Reading an antibody interface on ribosomal protein bS6

Our starting design is an antibody Fv, a heavy and a light variable domain, and the prediction finds no settled way for it to sit on its target. That target is bS6, a protein of the small ribosomal subunit, from the Microgenomates group. Nothing here rests on a binding measurement: every structure and every effect is a prediction.

The target sequence is: MKKVFDYQVVVVFNPKAEEKNREKVLAKLGTMLAVFEAKINSKEQLGTKELTYLIKKQNKGDFWKLKITATKPLDIKEINSYLNREIDVIRYLILKE

The starting design is: VH: EVQLLESGGGLVQPGGSLRLSCAASGFTSSINFESWVRQAPGKGLEWVSAIIGSGGSIYYADSVKGRFTISRDNSKNTLYLQMNSLRAEDTAVYYCAKLDIDDEPSWFWGQGTLVTVSS VL: DIQMTQSPSSLSASVGDRVTITCRASQSSWLNLNWYQQKPGKAPKLLIYAAKILQSGVPSRFSGSGSGTDFTLTISSLQPEDFATYYCQQDNGRSWTFGQGTKVEIK

Folding the sequences together gives this model.
Amino acid sequence: MKKVFDYQVVVVFNPKAEEKNREKVLAKLGTMLAVFEAKINSKEQLGTKELTYLIKKQNKGDFWKLKITATKPLDIKEINSYLNREIDVIRYLILKE
Amino acid sequence: EVQLLESGGGLVQPGGSLRLSCAASGFTSSINFESWVRQAPGKGLEWVSAIIGSGGSIYYADSVKGRFTISRDNSKNTLYLQMNSLRAEDTAVYYCAKLDIDDEPSWFWGQGTLVTVSS
Amino acid sequence: DIQMTQSPSSLSASVGDRVTITCRASQSSWLNLNWYQQKPGKAPKLLIYAAKILQSGVPSRFSGSGSGTDFTLTISSLQPEDFATYYCQQDNGRSWTFGQGTKVEIK
Repeated sequence: MKKVFDYQVVVVFNPKAEEKNREKVLAKLGTMLAVFEAKINSKEQLGTKELTYLIKKQNKGDFWKLKITATKPLDIKEINSYLNREIDVIRYLILKE
Repeated sequence: EVQLLESGGGLVQPGGSLRLSCAASGFTSSINFESWVRQAPGKGLEWVSAIIGSGGSIYYADSVKGRFTISRDNSKNTLYLQMNSLRAEDTAVYYCAKLDIDDEPSWFWGQGTLVTVSS
Repeated sequence: DIQMTQSPSSLSASVGDRVTITCRASQSSWLNLNWYQQKPGKAPKLLIYAAKILQSGVPSRFSGSGSGTDFTLTISSLQPEDFATYYCQQDNGRSWTFGQGTKVEIK
């Protein structure tokens, strides 16, 4: 049997970020995932939601859910390093399913 | 400043062997995804081979599988293509391409090295 | 395996014309449909990645669109320096597939 690893990633964008900039972040993530033999199967915009407290001076975030399939465990450190550097990403969560 | 420099091309007889090199400099990303692409005279681009990560994932086009071997020397930041059992249809300019993920994903290409397989 | 079919294989146009090049993939891939420009004797140059995102430094007259299996490169107002061959390319994270190319000639 071929082993697959499924992940869910929630990315919260600054609500003031332009759509073009969000697409660039998602494209960079997709390219990086390809290096790890992984791909984004789907992306879903969950909408703008209120935050429990201010994050980067925002009380709202634009929530996106990504489903990822990989043939090897993701390098979580590398993904964290990338997402932590993106100015338009105010929060994110990576879940192994 | 990002640079890729191919070398090792030349004239070789059918059945012969040749080793291509691609030296990389100036790349800022630690992610390695490197590819060989060839272009026969007057023809389009044809993917040949790729090596991903520290050398654990290697892929070949069916047309070269079993004859060509891709490898990398991480200490020299140099990509190689060992070409054996060369055929006339392998005649092409060979490019190396390397991914760099900085502000945006970019594929950088060398200037190419010509391989001619002829009697 | 994915096959990429470009149309047309060549075209001639005048400076200022709107030029459209199409690319059809045999299978859909969510990411990594790229467009390249290649001038004679030069390596390919990346114009557009992820089907529609313009690479930094590329003139705004270039644009990409499409989804699923059908994609389009558009040059809104052709310039003399746009004489080149254009390739679409799909990158599935392991291998690449190129279209056969479209040669754009300036009248």

Residues are numbered sequentially along each chain, without an antibody numbering scheme, and binder residues are labelled heavy or light. Each variant is made from the best design so far and compared with it.

What happens with heavy L99F, in CDR-H3? Predicted affinity falls. The binder has no reliable placement with either leucine or the larger phenylalanine, so contacts cannot tell us why. Leucine stays.

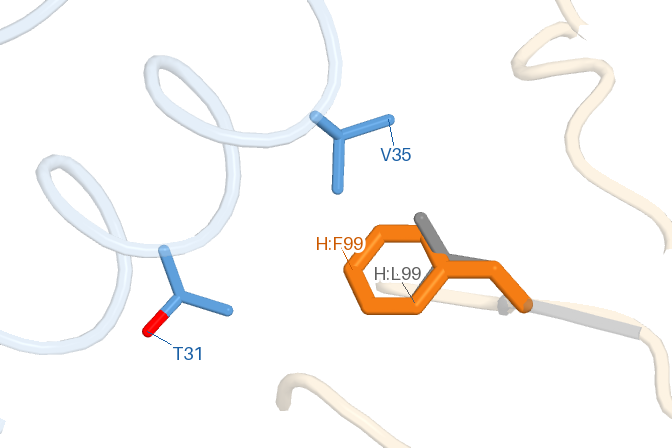
Heavy L99F near target Thr31 and Val35, with the old binder laid onto the new pose, the old side chain in gray, the new one in orange and target residues in blue. In every panel, a dashed line is a polar contact in that particular model; the discussion ignores those that don't recur across predictions.

What about light K52N/G93M, in CDR-L2 and CDR-L3? The pair is predicted to be deleterious. One substitution removes a positive charge, and the other puts a long side chain on a flexible glycine. The pose is uncertain before and after, and we cannot divide the blame. Neither is kept.

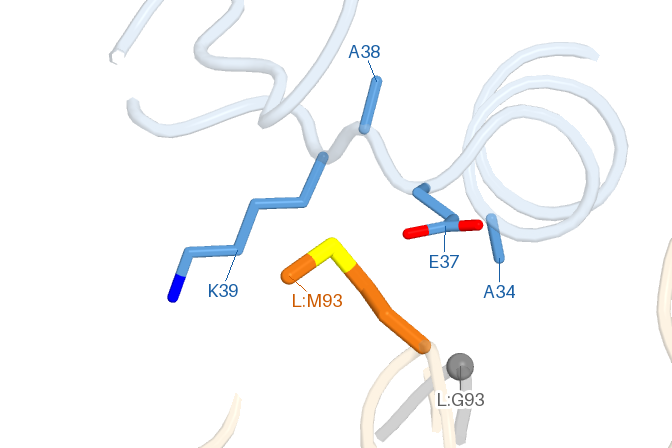
Light G93M with target Ala34, Glu37, Ala38 and Lys39.

How does heavy F33A, in CDR-H1, fare? Predicted affinity rises. Where the phenylalanine design had no settled pose, we can now place the binder, with heavy Ala33 just grazing Val35 on a target helix. So faint a contact is unlikely to explain the gain; more plausibly, the ring was obstructing the approach. F33A is carried forward.

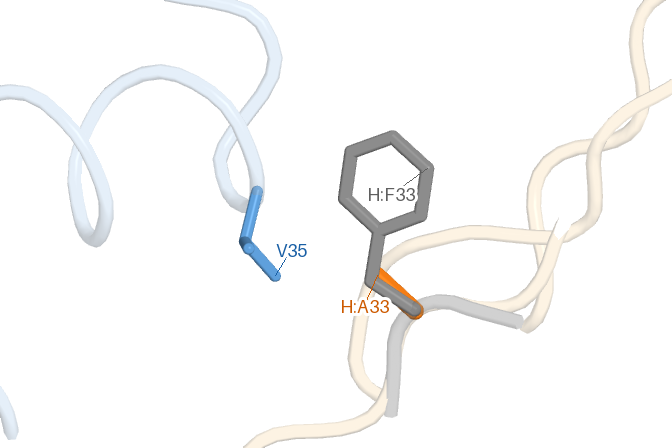
Heavy F33A beside target Val35.

What does heavy L99W do on this background? Predicted affinity is much lower. Heavy Leu99 rests against target Thr31, and with tryptophan the pose becomes unreliable. A double ring may be too much for a spot so close to the helix, and we keep leucine.

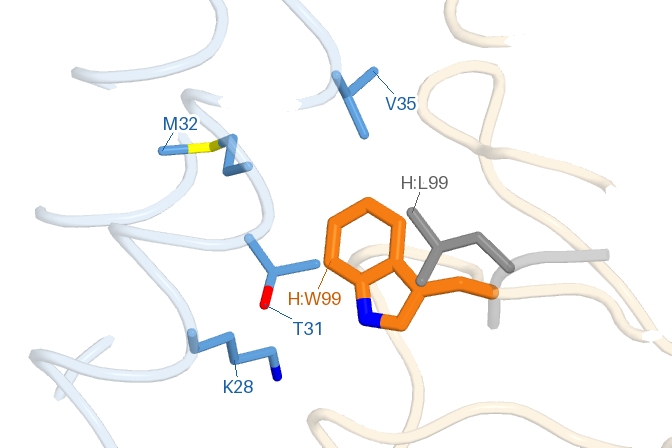
Heavy L99W with target Lys28, Thr31, Met32 and Val35.

Suppose we combine heavy N32W with light L31W, one in the first CDR of each chain? The predicted effect is negative. Beforehand, heavy Asn32 brushes target Val35 and light Leu31 packs against Ile40 on a target strand. Afterwards the binder has no dependable position. Either tryptophan, or both, could be crowding the interface, and the pair is dropped.

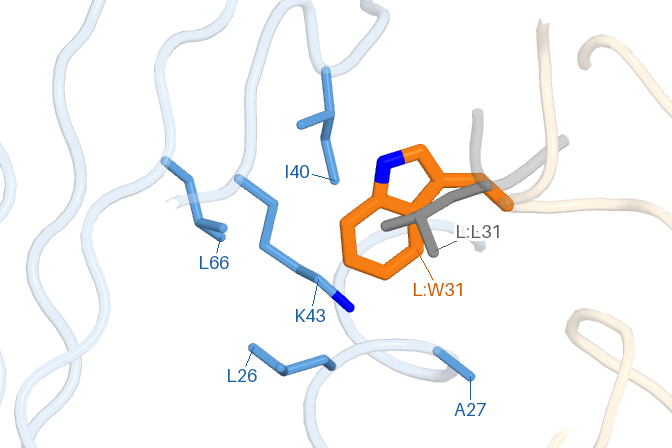
Light L31W among target Leu26, Ala27, Ile40, Lys43 and Leu66.

And heavy L99I, which swaps one isomer for another? Predicted affinity falls. The pose in which leucine meets target Thr31 is no longer clear. Isoleucine is the same size but branches nearer the backbone. With phenylalanine and tryptophan also predicted to do worse, we can infer that leucine's particular shape matters here, and it remains.

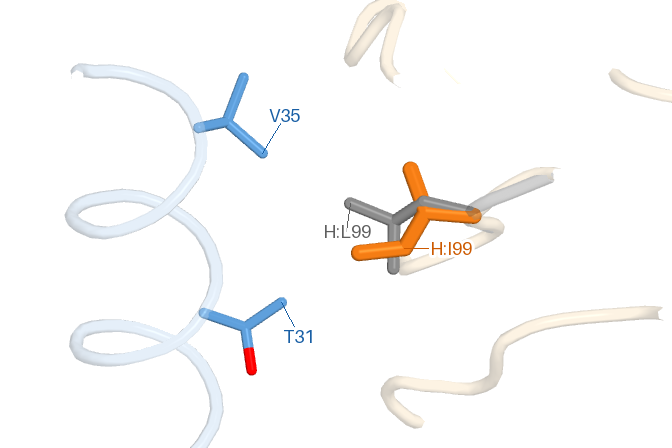
Heavy L99I near target Thr31 and Val35, with the variant laid onto the earlier design's pose.

What comes of heavy S57D, in CDR-H2? It is predicted to be strongly deleterious. Heavy Ser57 hydrogen-bonds to Glu37 in a target loop, while the aspartate variant cannot be placed with confidence. The likely reason is that a hydroxyl can donate a hydrogen bond to glutamate, whereas a second carboxylate repels it. Serine is retained.

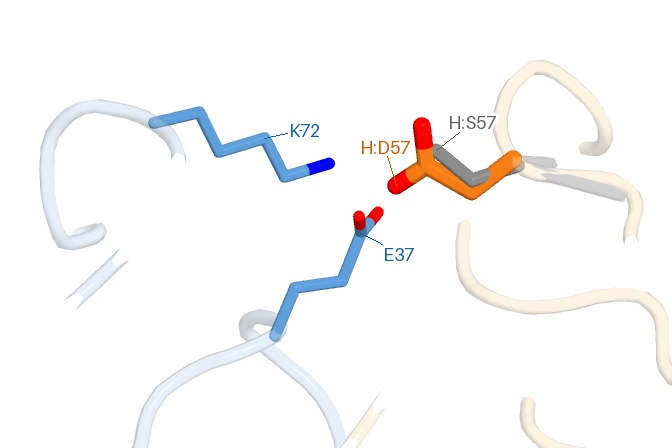
Heavy S57D near target Glu37 and Lys72, with the variant laid onto the earlier design's pose.

How about heavy N32V on its own? Predicted affinity falls sharply. Heavy Asn32 makes only glancing contact with target Val35, yet with valine the pose is lost. That contact does not explain so large an effect. Perhaps asparagine helps shape CDR-H1 in a way that neither valine nor the earlier tryptophan can. It stays.

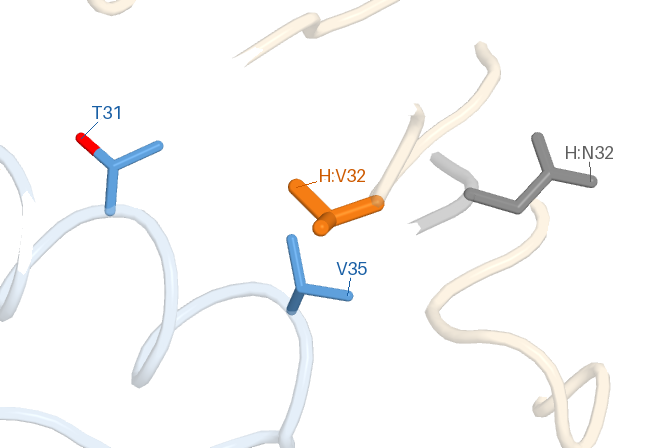
Heavy N32V near target Thr31 and Val35, with the variant laid onto the earlier design's pose.

Where does light G93N take us? Predicted affinity is lower. Light Gly93 lightly touches target Ala34 and Glu37, and asparagine keeps only the touch on Ala34. Elsewhere, heavy Ala33 now packs against target Val35 and heavy Asp103 gains a backbone hydrogen bond to target Lys28, so the contacts do not readily account for the decline. The loop may need glycine's flexibility, which would also fit the earlier methionine variant. We keep glycine.

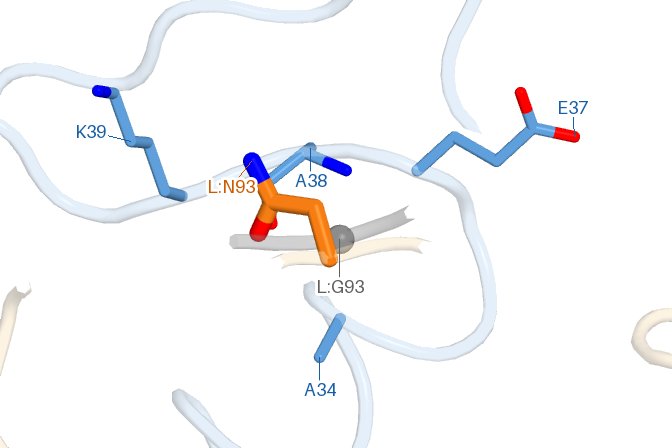
Light G93N with target Ala34, Glu37, Ala38 and Lys39.

What does heavy I52L do in CDR-H2? The predicted effect is positive. Isoleucine only skims target Val35, while leucine packs against target Glu37. Remember that glutamate has a short hydrocarbon stem beneath its charge, and leucine, branching farther out, may reach it more easily. I52L joins F33A in the best design so far.

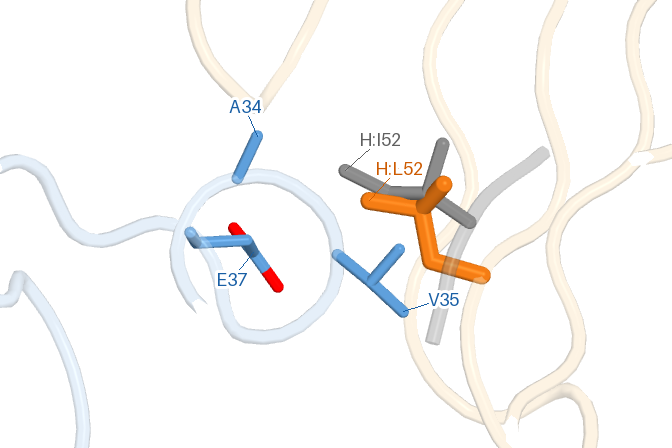
Heavy I52L with target Ala34, Val35 and Glu37.

What does the same exchange do in CDR-H3, as heavy I101L? It is predicted to be neutral. Both side chains lie against target Lys28, Thr31 and Met32, although the backbone hydrogen bond to Lys28 seen with isoleucine is absent with leucine. This patch of helix seems content with either shape. With nothing gained, isoleucine stays.

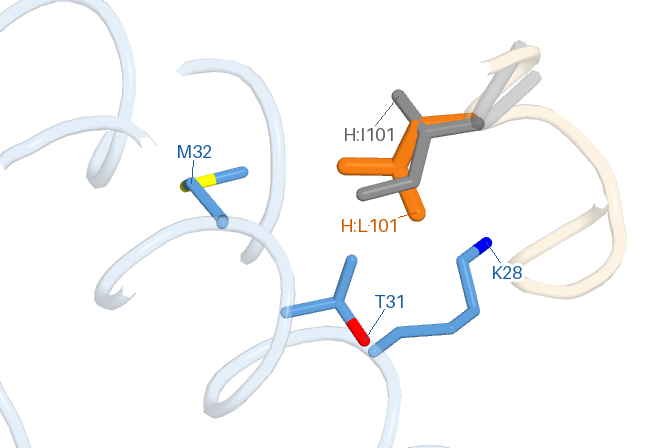
Heavy I101L against target Lys28, Thr31 and Met32.

What follows from heavy P105E, in the same loop? Predicted affinity is far lower. Heavy Pro105 sits against target Lys28 and Thr31, and with glutamate no trustworthy pose remains. You might expect an acid to suit a nearby lysine, but proline offers a compact nonpolar surface and restrains the backbone. Giving up both probably costs more than the charge could return, and proline is kept.

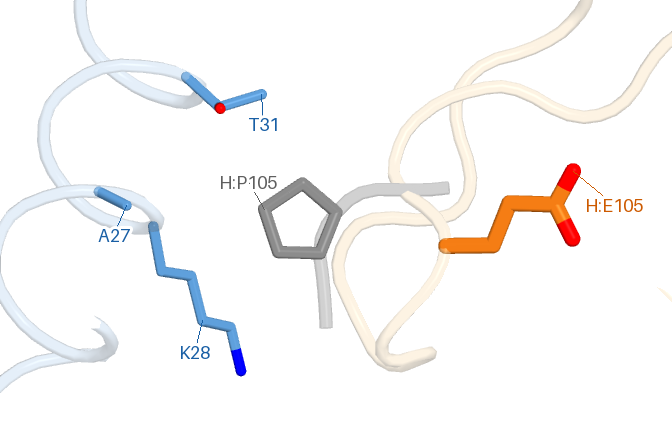
Heavy P105E near target Ala27, Lys28 and Thr31, with the variant laid onto the earlier design's pose.

How does the binder respond to light W30E/N32L, both in CDR-L1? Predicted affinity is higher. Light Trp30 packed against Lys43 on a target strand, and glutamate only just reaches that lysine. Light Asn32 grazed target Gly30 and Thr31, and leucine packs against target Ala34. Two other contacts disappear: the packing of heavy Ile31 on target Glu78, and the hydrogen bond from light Arg94 to target Thr71. A nonpolar group on alanine and an acid near lysine are both reasonable chemistry, but we cannot tell which earns the gain. Both are carried forward.

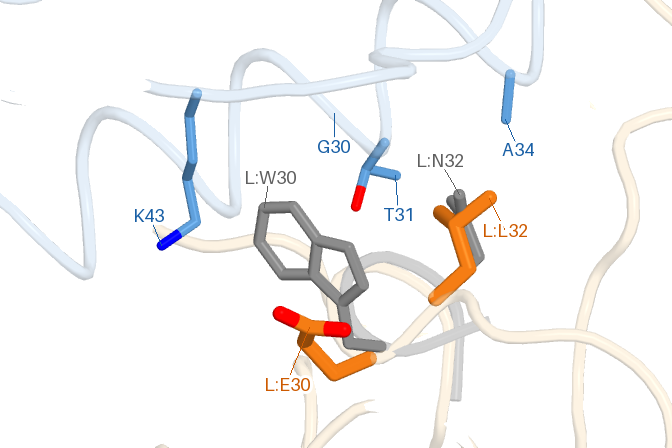
Light W30E/N32L with target Gly30, Thr31, Ala34 and Lys43.

What if we then make light L32W? The predicted effect is strongly negative. Tryptophan keeps leucine's contact with target Ala34, packs against target Gly30 and hydrogen-bonds to that glycine's backbone. Heavy Ile31 also picks up target Phe36. These added contacts do not explain the result, though the ring may fit only at the cost of strain. A richer set of contacts need not mean higher predicted affinity, and we stay with leucine.

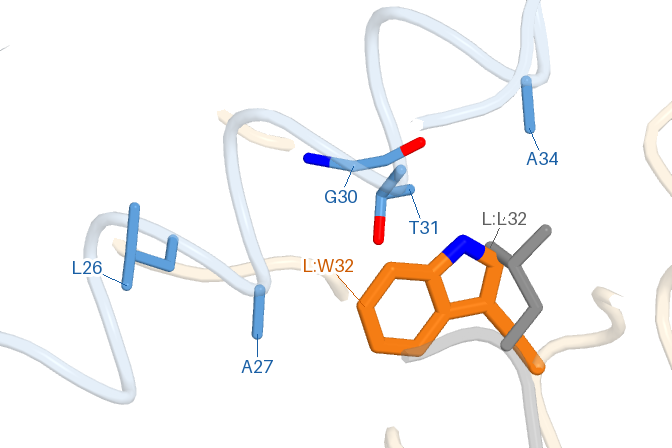
Light L32W with target Leu26, Ala27, Gly30, Thr31 and Ala34.

And what of light S29D, also in CDR-L1? It is predicted to be beneficial. Serine has no lasting contact with the target, whereas aspartate lies against Lys39 on a target strand. Next door, light Glu30 now forms a salt bridge with target Lys43. Light Leu32 also gains packing on target Thr31, and heavy Ile31 on target Phe36. Aspartate makes no salt bridge itself, but its charge may help settle the loop beside the two lysines. S29D is kept.

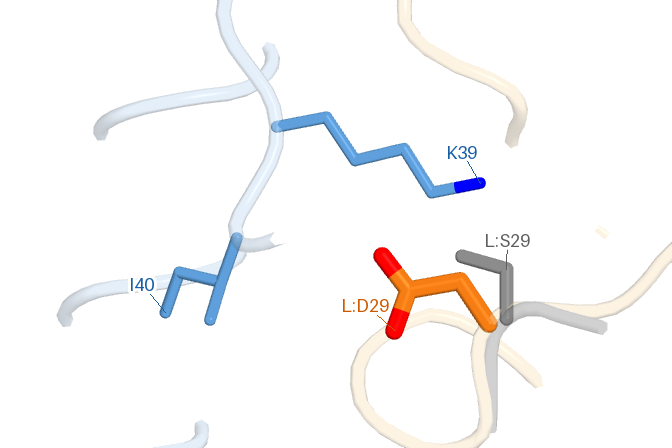
Light S29D with target Lys39 and Ile40.

The best design overall therefore carries heavy F33A/I52L and light S29D/W30E/N32L. Its predicted affinity is far higher than that of the start, and its interface is modelled with confidence.

Its sequence is: VH: EVQLLESGGGLVQPGGSLRLSCAASGFTSSINAESWVRQAPGKGLEWVSAILGSGGSIYYADSVKGRFTISRDNSKNTLYLQMNSLRAEDTAVYYCAKLDIDDEPSWFWGQGTLVTVSS VL: DIQMTQSPSSLSASVGDRVTITCRASQSDELLLNWYQQKPGKAPKLLIYAAKILQSGVPSRFSGSGSGTDFTLTISSLQPEDFATYYCQQDNGRSWTFGQGTKVEIK

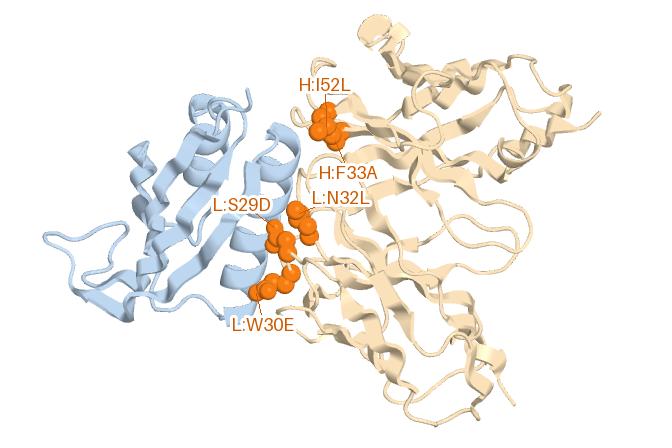
The whole final complex, with the target in pale blue, the binder in pale orange and the side chains that differ from the start as orange spheres.

So what does this target want from a binder? Along its helical face, the predictions favor medium-sized nonpolar side chains. Heavy Leu99, Ile101 and Pro105 and light Leu32 gather around target Thr31, together also covering target Lys28, Met32 and Ala34, while heavy Ile31 lies against target Met32, Val35, Phe36 and Glu78. Leucine is preferred at heavy 99, and either isomer serves at heavy 101. The backbones of heavy Asp102 and Asp103 hydrogen-bond to target Lys28. Light Leu31 meets target Leu26 and Lys43, light Tyr49 from the framework meets target Ala27, and light Ile53 meets target Glu23 and Lys24, though these contacts were never tested singly.

Around that core, the predictions favor complementary polar chemistry. Target Glu37 takes hydrogen bonds from heavy Ser57 and Tyr59, packing from heavy Leu52 and Tyr59, and a salt bridge from light Arg94, although that arginine also sits near the like charge of target Lys2. Light Lys52 pairs with target Glu23, and the acids at light 29 and 30 face target Lys39 and Lys43.

As for what to avoid, the predictions argue against aromatic bulk at heavy 33, heavy 99 and light 32, against an acid at heavy 57 or heavy 105, and against the replacements tried for heavy Asn32 and light Gly93. They favor a close fit of modest side chains on the helix, with opposite charges paired around its edges.